The target was a Streptomycetaceae protein annotated as the bifunctional DNA-binding transcriptional regulator and antitoxin of a YhaV-PrlF toxin-antitoxin module. The site was mostly helical, with aliphatic side chains set among polar and charged ones.

Target sequence: MDGLPASVDHDILAHRSIAAIATIRETLGCTVHQAVDAYARRYEELRRDRPGDFRQELRGDRPKDFRPSPEE

Starting binder, a 119-residue nanobody (VHH): EVQLVESGGGVVQPGGSLRLSCAASGFTDGDYLMYWYRQAAGIERELIASILTESLIDYVDSVKGRFTISRDNSENTMYLQMNSLRAEDTGLYYCAAHNIRNPRGGLYWGQGTLVTVSS

Here is the predicted structure of the unmutated complex.
């Protein structure tokens, strides 16, 4: 996973998908589709190799709602 | 289940304009990368534009400056404004979507809407 800032893995592990994708696209100078593909591959690597490092999903007392995206 | 329905296709003269819509239903969780593809007779389906957010948009070179992708998340609808249409833009236009929170998931596809550019 050379060539990508450490923040990409941190964002993936924290469920900040949009931020990770934006960083990948900027860093690699690629299309959004290519950045999403790279994100997906890294996500699967992290899920396989570091499953315990993923932040637990937010579970506050609010009801779960449909949300189109995280705030980023 | 996610369903995508395209509309807005039709017959138009060269130089004309069309606006395609893709109405999505079943977007319950996650963020969706949405796409427009097209397929002319005898060739493979080609990606022409994609949108994740209003600041994360891409086009292929053949449509840049003529086509504009946009989305209205309040209605779960994506649009493709097609201007300065050419005969080579003729084809079946497909909406597609990918839930980025399910990276191993495949694309959801619409049925397509036909665009014919002819004099």
């Amino acid at each position: 996973m050379d060539g990508l800032p450490a923040s990409v893995d941190h964002d993936i592990l924290a469920h900040r998908s949009i931020a990770a994708i934006a960083t990948i696209r900027e860093t690699l100078g690629c299309t959004v589709h290519q950045a999403v593909d790279a994100y997906a591959r890294r996500y699967e690597e992290l899920r396989r190799d570091r499953p315990g490092d993923f932040r637990q999903e937010l579970r506050g007392d609010r009801p779960k709602d449909f949300r189109p995206s995280p705030e980023e | 289940e996610v369903q995508l329905v395209e509309s807005g296709g039709g017959v138009v003269q060269p130089g004309g304009s069309l606006r395609l819509s893709c109405a999505a239903s079943g977007f319950t969780d996650g963020d969706y990368l949405m796409y427009w593809y097209r397929q002319a007779a005898g060739i493979e389906r080609e990606l022409i534009a994609s949108i994740l957010t209003e600041s994360l948009i891409d086009y292929v070179d053949s449509v840049k400056g003529r086509f504009t992708i946009s989305r209205d998340n309040s209605e779960n609808t994506m649009y493709l404004q097609m201007n300065s249409l050419r005969a080579e833009d003729t084809g079946l236009y497909y909406c597609a979507a990918h839930n980025i929170r399910n990276p191993r998931g495949g694309l959801y596809w619409g049925q397509g809407t036909l665009v014919t550019v002819s004099s």

Residues are numbered sequentially along each chain, not by an antibody scheme. All structures and binding effects described here were computed, and none was measured.

In the starting model, the binder's CDR1 and CDR2 lay against target I18, I21, V32 and V36, and binder D58 formed a salt bridge with target R25. CDR3 reached target S17, V36, A40, Y43 and E44. Each candidate was built from the best design so far, called the baseline, and compared with it. Substitutions always refer to the binder.

The first candidate was L33->Y in CDR1, where leucine had rested on target V32 and V36. Computed binding went up, and this became the baseline. Tyrosine kept both contacts, added packing against target H33 and hydrogen-bonded to its backbone. The binder shifted, with its D58 gaining a hydrogen bond to that backbone but losing the salt bridge to target R25. The longer side chain probably covered this patch more fully.

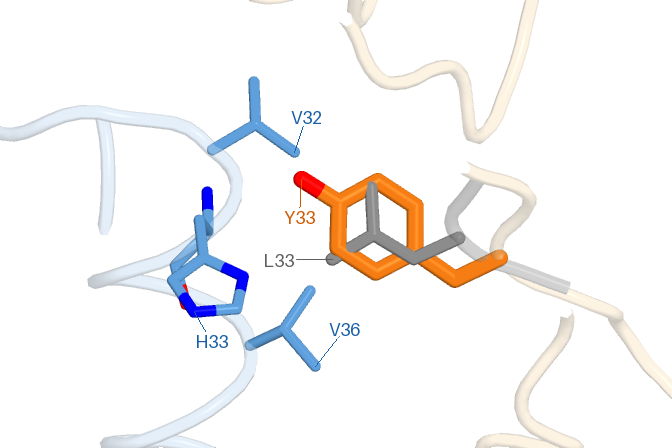
L33->Y is shown with the old side chain in gray, the new one in orange and target V32, H33 and V36 in blue. These views use one predicted model apiece and draw its polar contacts as dashes; the text goes by what most predictions agree on, which may be fewer bonds.

D29->E + L52->K + I100->L altered all three CDRs. Binder D29 had formed a salt bridge with target R59, L52 had lain against target I18 and I21, and I100 had touched target S17 and made a backbone hydrogen bond to target Y39. The candidate ranked far lower and was dropped. No reliable pose emerged. Placing a charged lysine against two isoleucines was a plausible cause, though it was not tested alone.

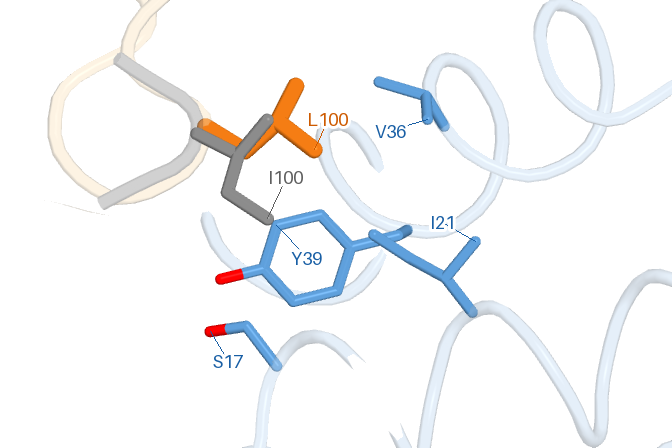
I100->L is overlaid on the earlier pose beside target S17, I21, V36 and Y39.

Y33->P + D58->F replaced the tyrosine covering target V32, H33 and V36, along with the CDR2 aspartate that touched target T31 and hydrogen-bonded to the backbone of target V32 and H33. The calculation strongly disfavored the pair, and the baseline stood. The binder could not be placed with confidence. Proline may have distorted the backbone, and phenylalanine cannot supply aspartate's hydrogen bonds, so either could have been responsible.

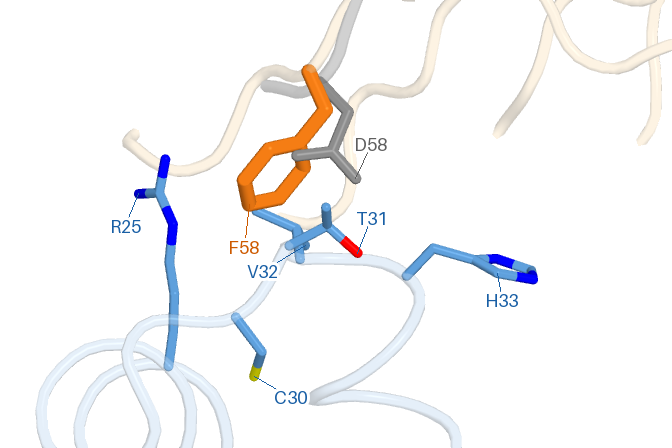
D58->F is overlaid on the earlier pose near target R25, T31, V32 and H33.

In CDR3, N99->D + I100->V changed an asparagine with no stable target contact and the isoleucine beside target S17 and Y39. The result was a better predicted binder, and both substitutions were carried forward. Binder V100 settled against target I21 and V36, binder D31 gained a hydrogen bond to target S17, and binder D99 found no lasting partner. The smaller valine may have fitted the hydrophobic surface better, although an indirect contribution from the aspartate remained possible.

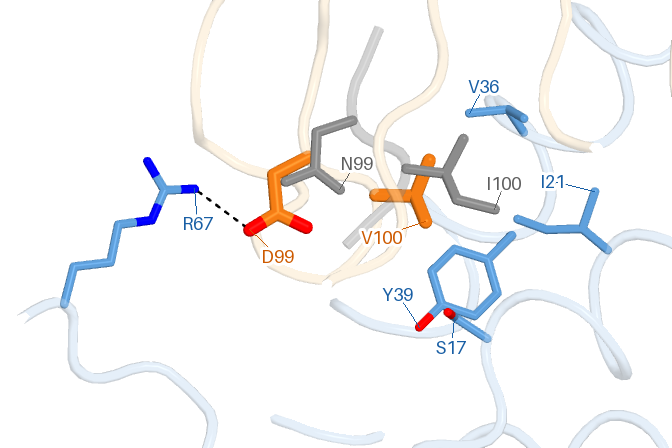
N99->D + I100->V is shown with target S17, I21, V36 and Y39.

H98->F + R101->L put two hydrophobic residues into CDR3. The histidine had made no consistent contact, and the arginine had only grazed target S17, Y43 and D65. Computed binding went down, so the baseline was kept. Binder F98 reached target V36 and binder L101 reached target H15, but among other rearrangements binder V100 left target V36 and binder D31 lost its hydrogen bond. The new packing apparently did not make up for what was displaced.

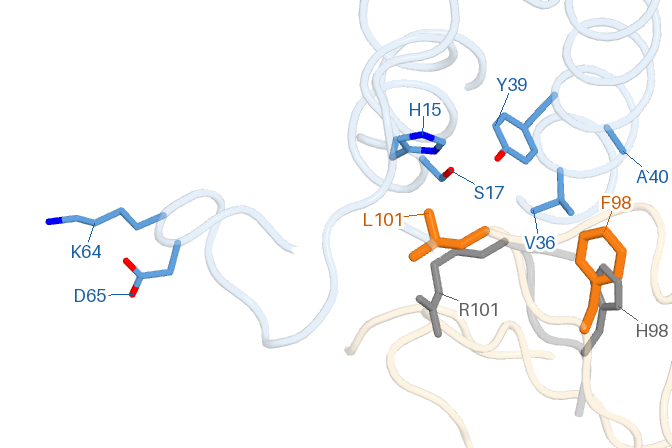
H98->F + R101->L is shown with target H15, S17, V36, Y39 and A40.

R104->N + Y108->F replaced a CDR3 arginine that leaned on target E44 and formed a salt bridge with it, plus a tyrosine without a steady contact. The ranking was essentially unchanged, and neither substitution was adopted. Binder N104 hydrogen-bonded to target E44, while binder F108 stayed unengaged. A neutral polar partner seemed able to stand in for the charge pair.

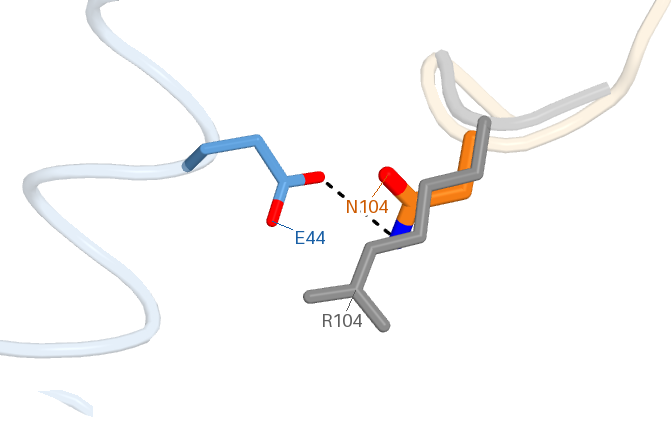
R104->N is shown next to target E44.

H98->F + R101->L + L107->P combined the earlier hydrophobic pair with a proline further along CDR3. Of the old residues, the arginine had brushed target S17, Y43 and D65, and the others had no stable contact. This candidate ranked higher and became the baseline. In a shifted pose, binder F98 lay on target V36 and A40, while binder Y35 and framework L47 packed against target H33. Binder Y33 moved its hydrogen bond from that histidine's backbone to its side chain. Because the pair alone had ranked lower, the proline made the difference in this setting. It had no steady contact itself, so it probably acted through loop shape.

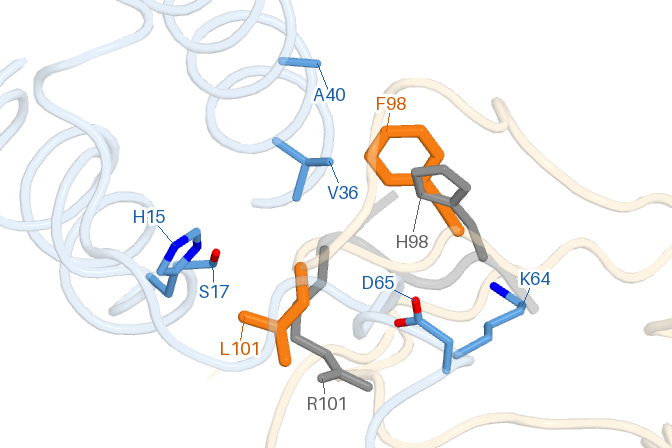
H98->F and R101->L are shown among target H15, S17, V36 and A40.

L101->S + G106->P changed a leucine that skimmed target H15, S17 and Y43 and a CDR3 glycine with no lasting contact. The calculation favored the combination, and both were kept. Binder S101 only grazed target S17, and binder P106 had no stable partner. Nearby, binder P103 gained packing on target A40 and binder R104 lost its packing on target E44. A stiffer loop or the removal of a little-used hydrophobic side chain could have helped, but the two effects were not separated.

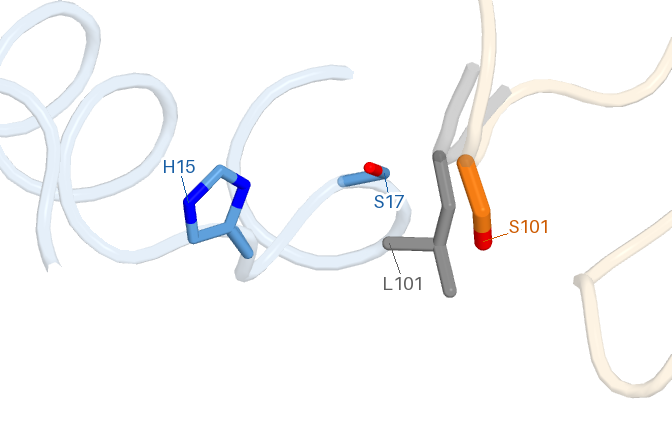
L101->S is shown beside target H15 and S17.

Next came Y33->V + D58->H. The tyrosine had covered target V32, H33 and V36, while the aspartate had touched target T31 and V32, hydrogen-bonded to the latter's backbone and again paired with target R25. Computed binding stayed about level, leaving the baseline in place. Binder V33 touched only target V36, and binder H58 kept the packing without the polar bonds. New contacts from binder S50, S55 and V100, to target V32, R25 and V36 respectively, may have compensated.

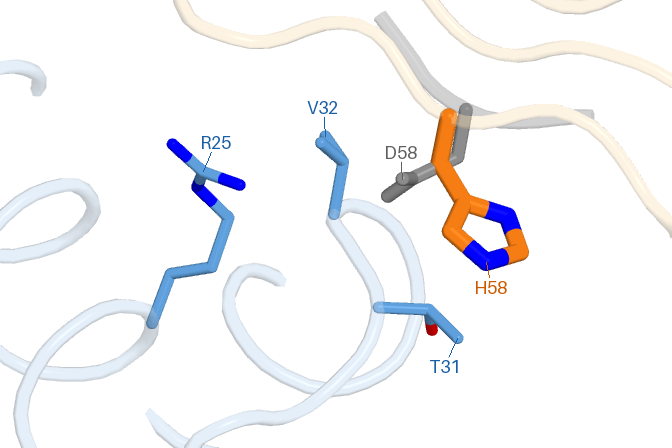
D58->H is shown with target R25, T31 and V32.

L52->V + D58->N + F98->I altered the leucine on target I18 and I21, the aspartate paired with target R25, and the phenylalanine on target V36 and A40. The candidate was expected to be a much weaker binder and was discarded. It gave no trustworthy pose. Shrinking two hydrophobic side chains while removing a charge may have cost too much at once, but the blame could not be assigned.

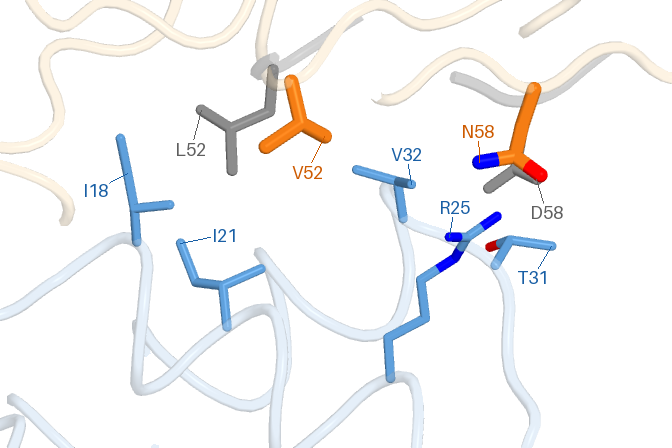
L52->V and D58->N are overlaid on the earlier pose with target I18, I21, R25, T31 and V32.

In D29->S + Y33->L + I57->R, the aspartate by then had no stable contact, the tyrosine hydrogen-bonded to target H33 within its usual patch, and the CDR2 isoleucine lightly touched target R25 and V32. This was a poorer predicted binder and was not kept. Binder L33 retained the packing but not the hydrogen bond, binder R57 made a backbone hydrogen bond to target R25, and binder L56 came off target V32. The result agreed with the earlier preference for tyrosine over leucine, though the other substitutions may have contributed.

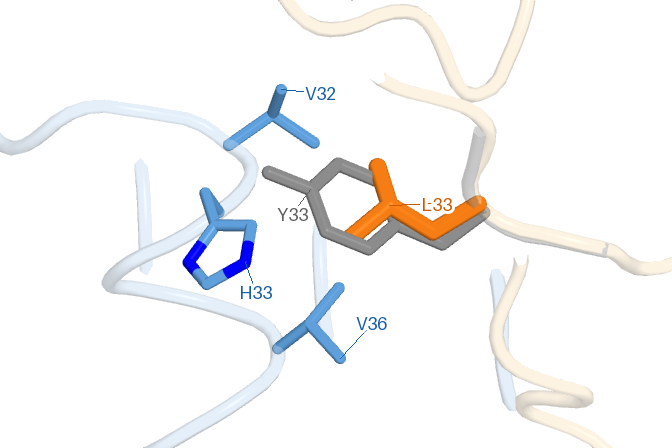
Y33->L is shown with target V32, H33 and V36, with the old binder overlaid on the new pose.

I57->T changed only that isoleucine at the edge of target R25 and V32. It ranked about the same, and the baseline stayed. Threonine made a backbone hydrogen bond to target R25, and binder L56 again lost target V32. Since arginine had made the same bond, this position probably contributed more through its main chain than its side chain.

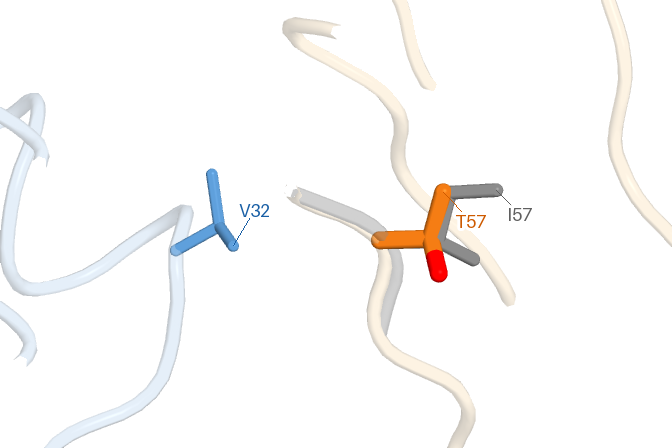
I57->T is shown near target V32.

L52->W + D58->G enlarged the residue lying on target I18 and I21 and removed the side chain that engaged target R25, T31 and V32. Computed binding fell sharply, and the candidate was set aside. There was no dependable pose to inspect. Tryptophan may have crowded the isoleucines, glycine may have left the neighboring patch unsupported, or both.

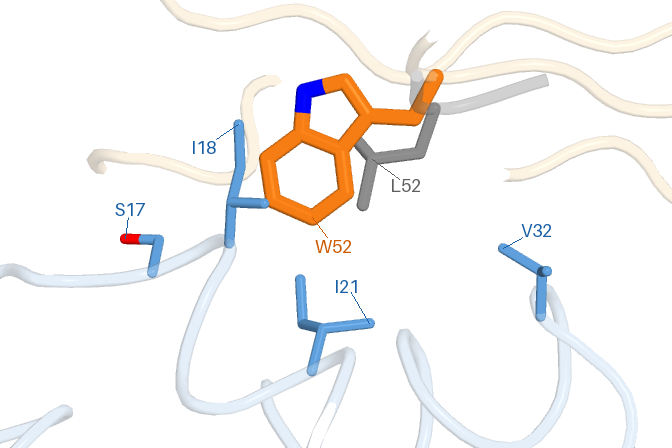
L52->W is overlaid on the earlier pose beside target S17, I18, I21 and V32.

S101->T added a methyl group to a CDR3 residue that scarcely reached target S17. The calculation showed no clear preference, so serine remained. Threonine's contact was just as faint, while binder I57 gained a backbone hydrogen bond to target R25 and binder F98 lost target A40. Either small polar residue seemed adequate at this peripheral position.

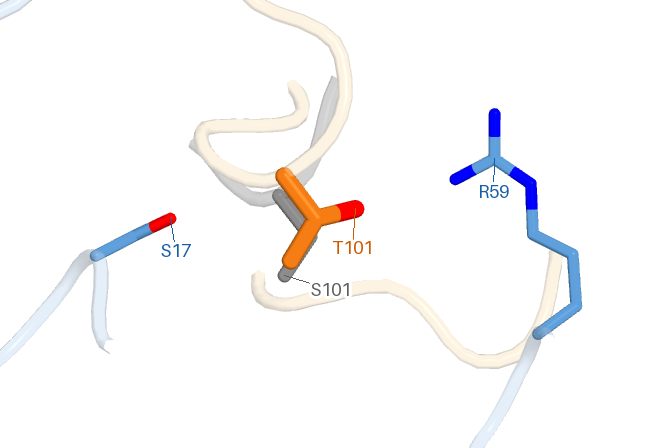
S101->T is shown with target S17 and R59.

D58->S shortened and neutralized the aspartate that bridged to target R25, touched target T31 and bonded to the backbone of target V32. It ranked far lower and was rejected. The pose moved, serine held no stable contact, and binder L56 and R104 lost their packing on target V32 and Y43 respectively. This single substitution showed that position 58 mattered in the model. As histidine had been tolerated alongside Y33->V, the likely need was for a side chain that fitted against target T31 and V32, and not strictly for a negative charge.

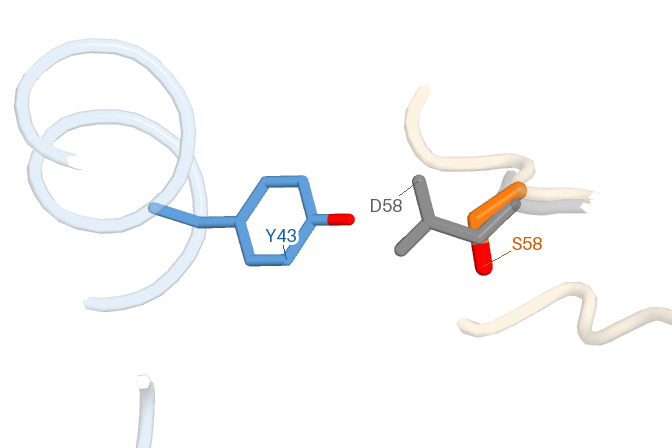
D58->S is shown with target Y43, with the old binder overlaid on the new pose.

Y33->F + Y35->L removed the hydroxyl that bonded to target H33 and replaced a second tyrosine resting on the same histidine. Predicted binding was little changed, and the baseline was retained. In a shifted pose, binder F33 still covered target V32, H33 and V36, whereas binder L35 hardly reached the histidine. The hydroxyl thus appeared dispensable, although new contacts from binder I57 and V100 may have offset a loss.

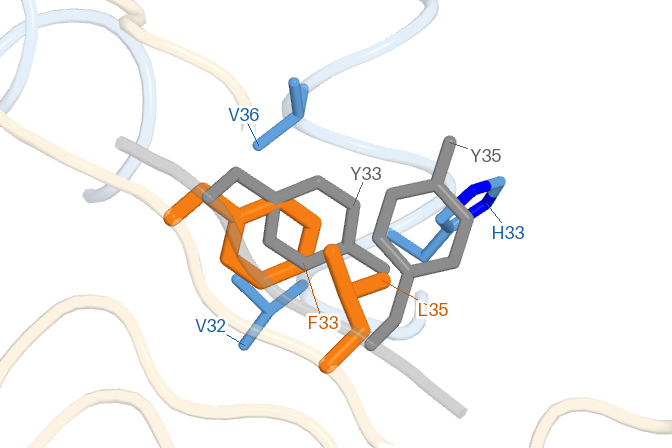
Y33->F + Y35->L is shown against target V32, H33 and V36.

Y33->W put a larger ring in place of the tyrosine on target V32, H33 and V36. The calculation disfavored it, and tyrosine stayed. Tryptophan touched the same residues without the hydrogen bond. Despite some gains elsewhere, binder Y35 lost target H33 and binder F98 lost target A40. With phenylalanine tolerated, excess bulk was a likelier explanation than the missing bond.

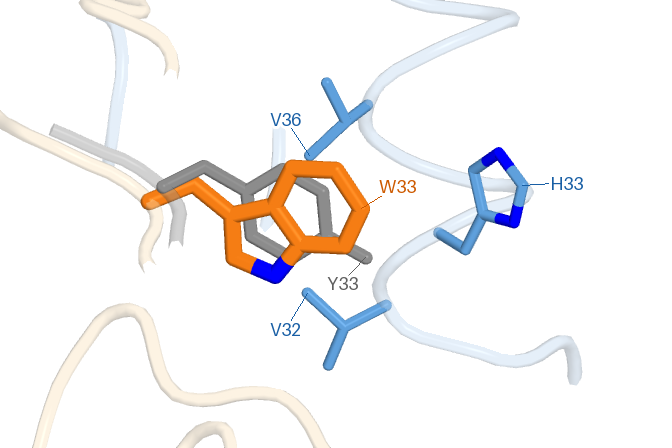
Y33->W is shown against target V32, H33 and V36.

Y33->Q exchanged the same ring on target V32, H33 and V36 for a flexible polar side chain. This was a far poorer predicted binder and was not adopted. The pose changed, leaving glutamine in only glancing contact with target Y39 and Y43, and binder V100 lost its packing on target S17. An amide was probably a poor match for the valine-rich patch.

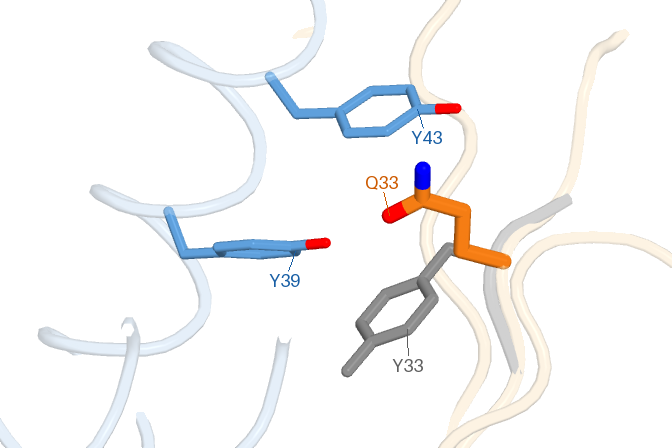
Y33->Q is shown near target Y39 and Y43, with the old binder overlaid on the new pose.

The best design overall carried L33->Y + H98->F + N99->D + I100->V + R101->S + G106->P + L107->P. It ranked far higher than the start, and its interface was predicted with confidence.

Final sequence: EVQLVESGGGVVQPGGSLRLSCAASGFTDGDYYMYWYRQAAGIERELIASILTESLIDYVDSVKGRFTISRDNSENTMYLQMNSLRAEDTGLYYCAAFDVSNPRGPPYWGQGTLVTVSS

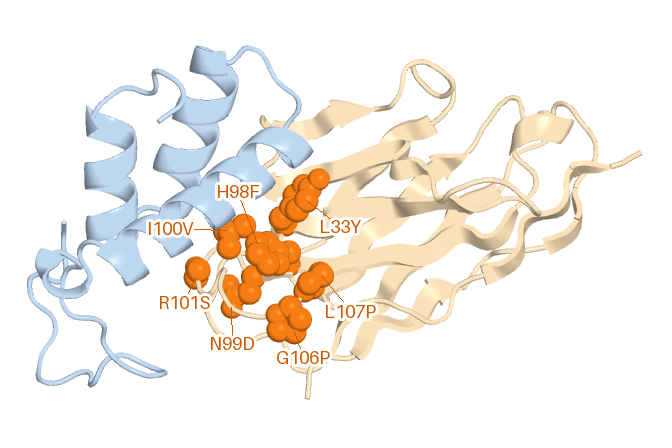
The final complex is shown with the target in pale blue, the binder in pale orange and the side chains that differ from the start as orange spheres.

Taken together, the predictions favored a binder that covered target I18, I21, V32 and V36 with well-fitted nonpolar surface and offered polar partners to target R25 and E44. The clearest evidence concerned binder positions 33 and 58. Position 33 favored tyrosine against target V32, H33 and V36, with phenylalanine and valine each tolerated in combination. Leucine and tryptophan ranked lower, and glutamine far lower. Position 58 favored aspartate against target R25, T31 and V32, and histidine, paired with Y33->V, was the only replacement that held level. Binder L52 on target I18 and I21 looked worth preserving, though its replacements were never tested alone.

In CDR3, the calculation favored a combination with binder F98 on target V36 and A40, a compact V100 on target S17 and I21, a small polar residue at 101, and prolines at 106 and 107 that probably shaped the loop. Binder P103, never varied, lay on target Y39, A40 and Y43, and either arginine or asparagine at 104 could partner target E44. By these predictions, the things to avoid were glutamine or excess bulk at 33, serine at 58, changing 52 and 58 together, and adding the hydrophobic pair at 98 and 101 without the proline at 107.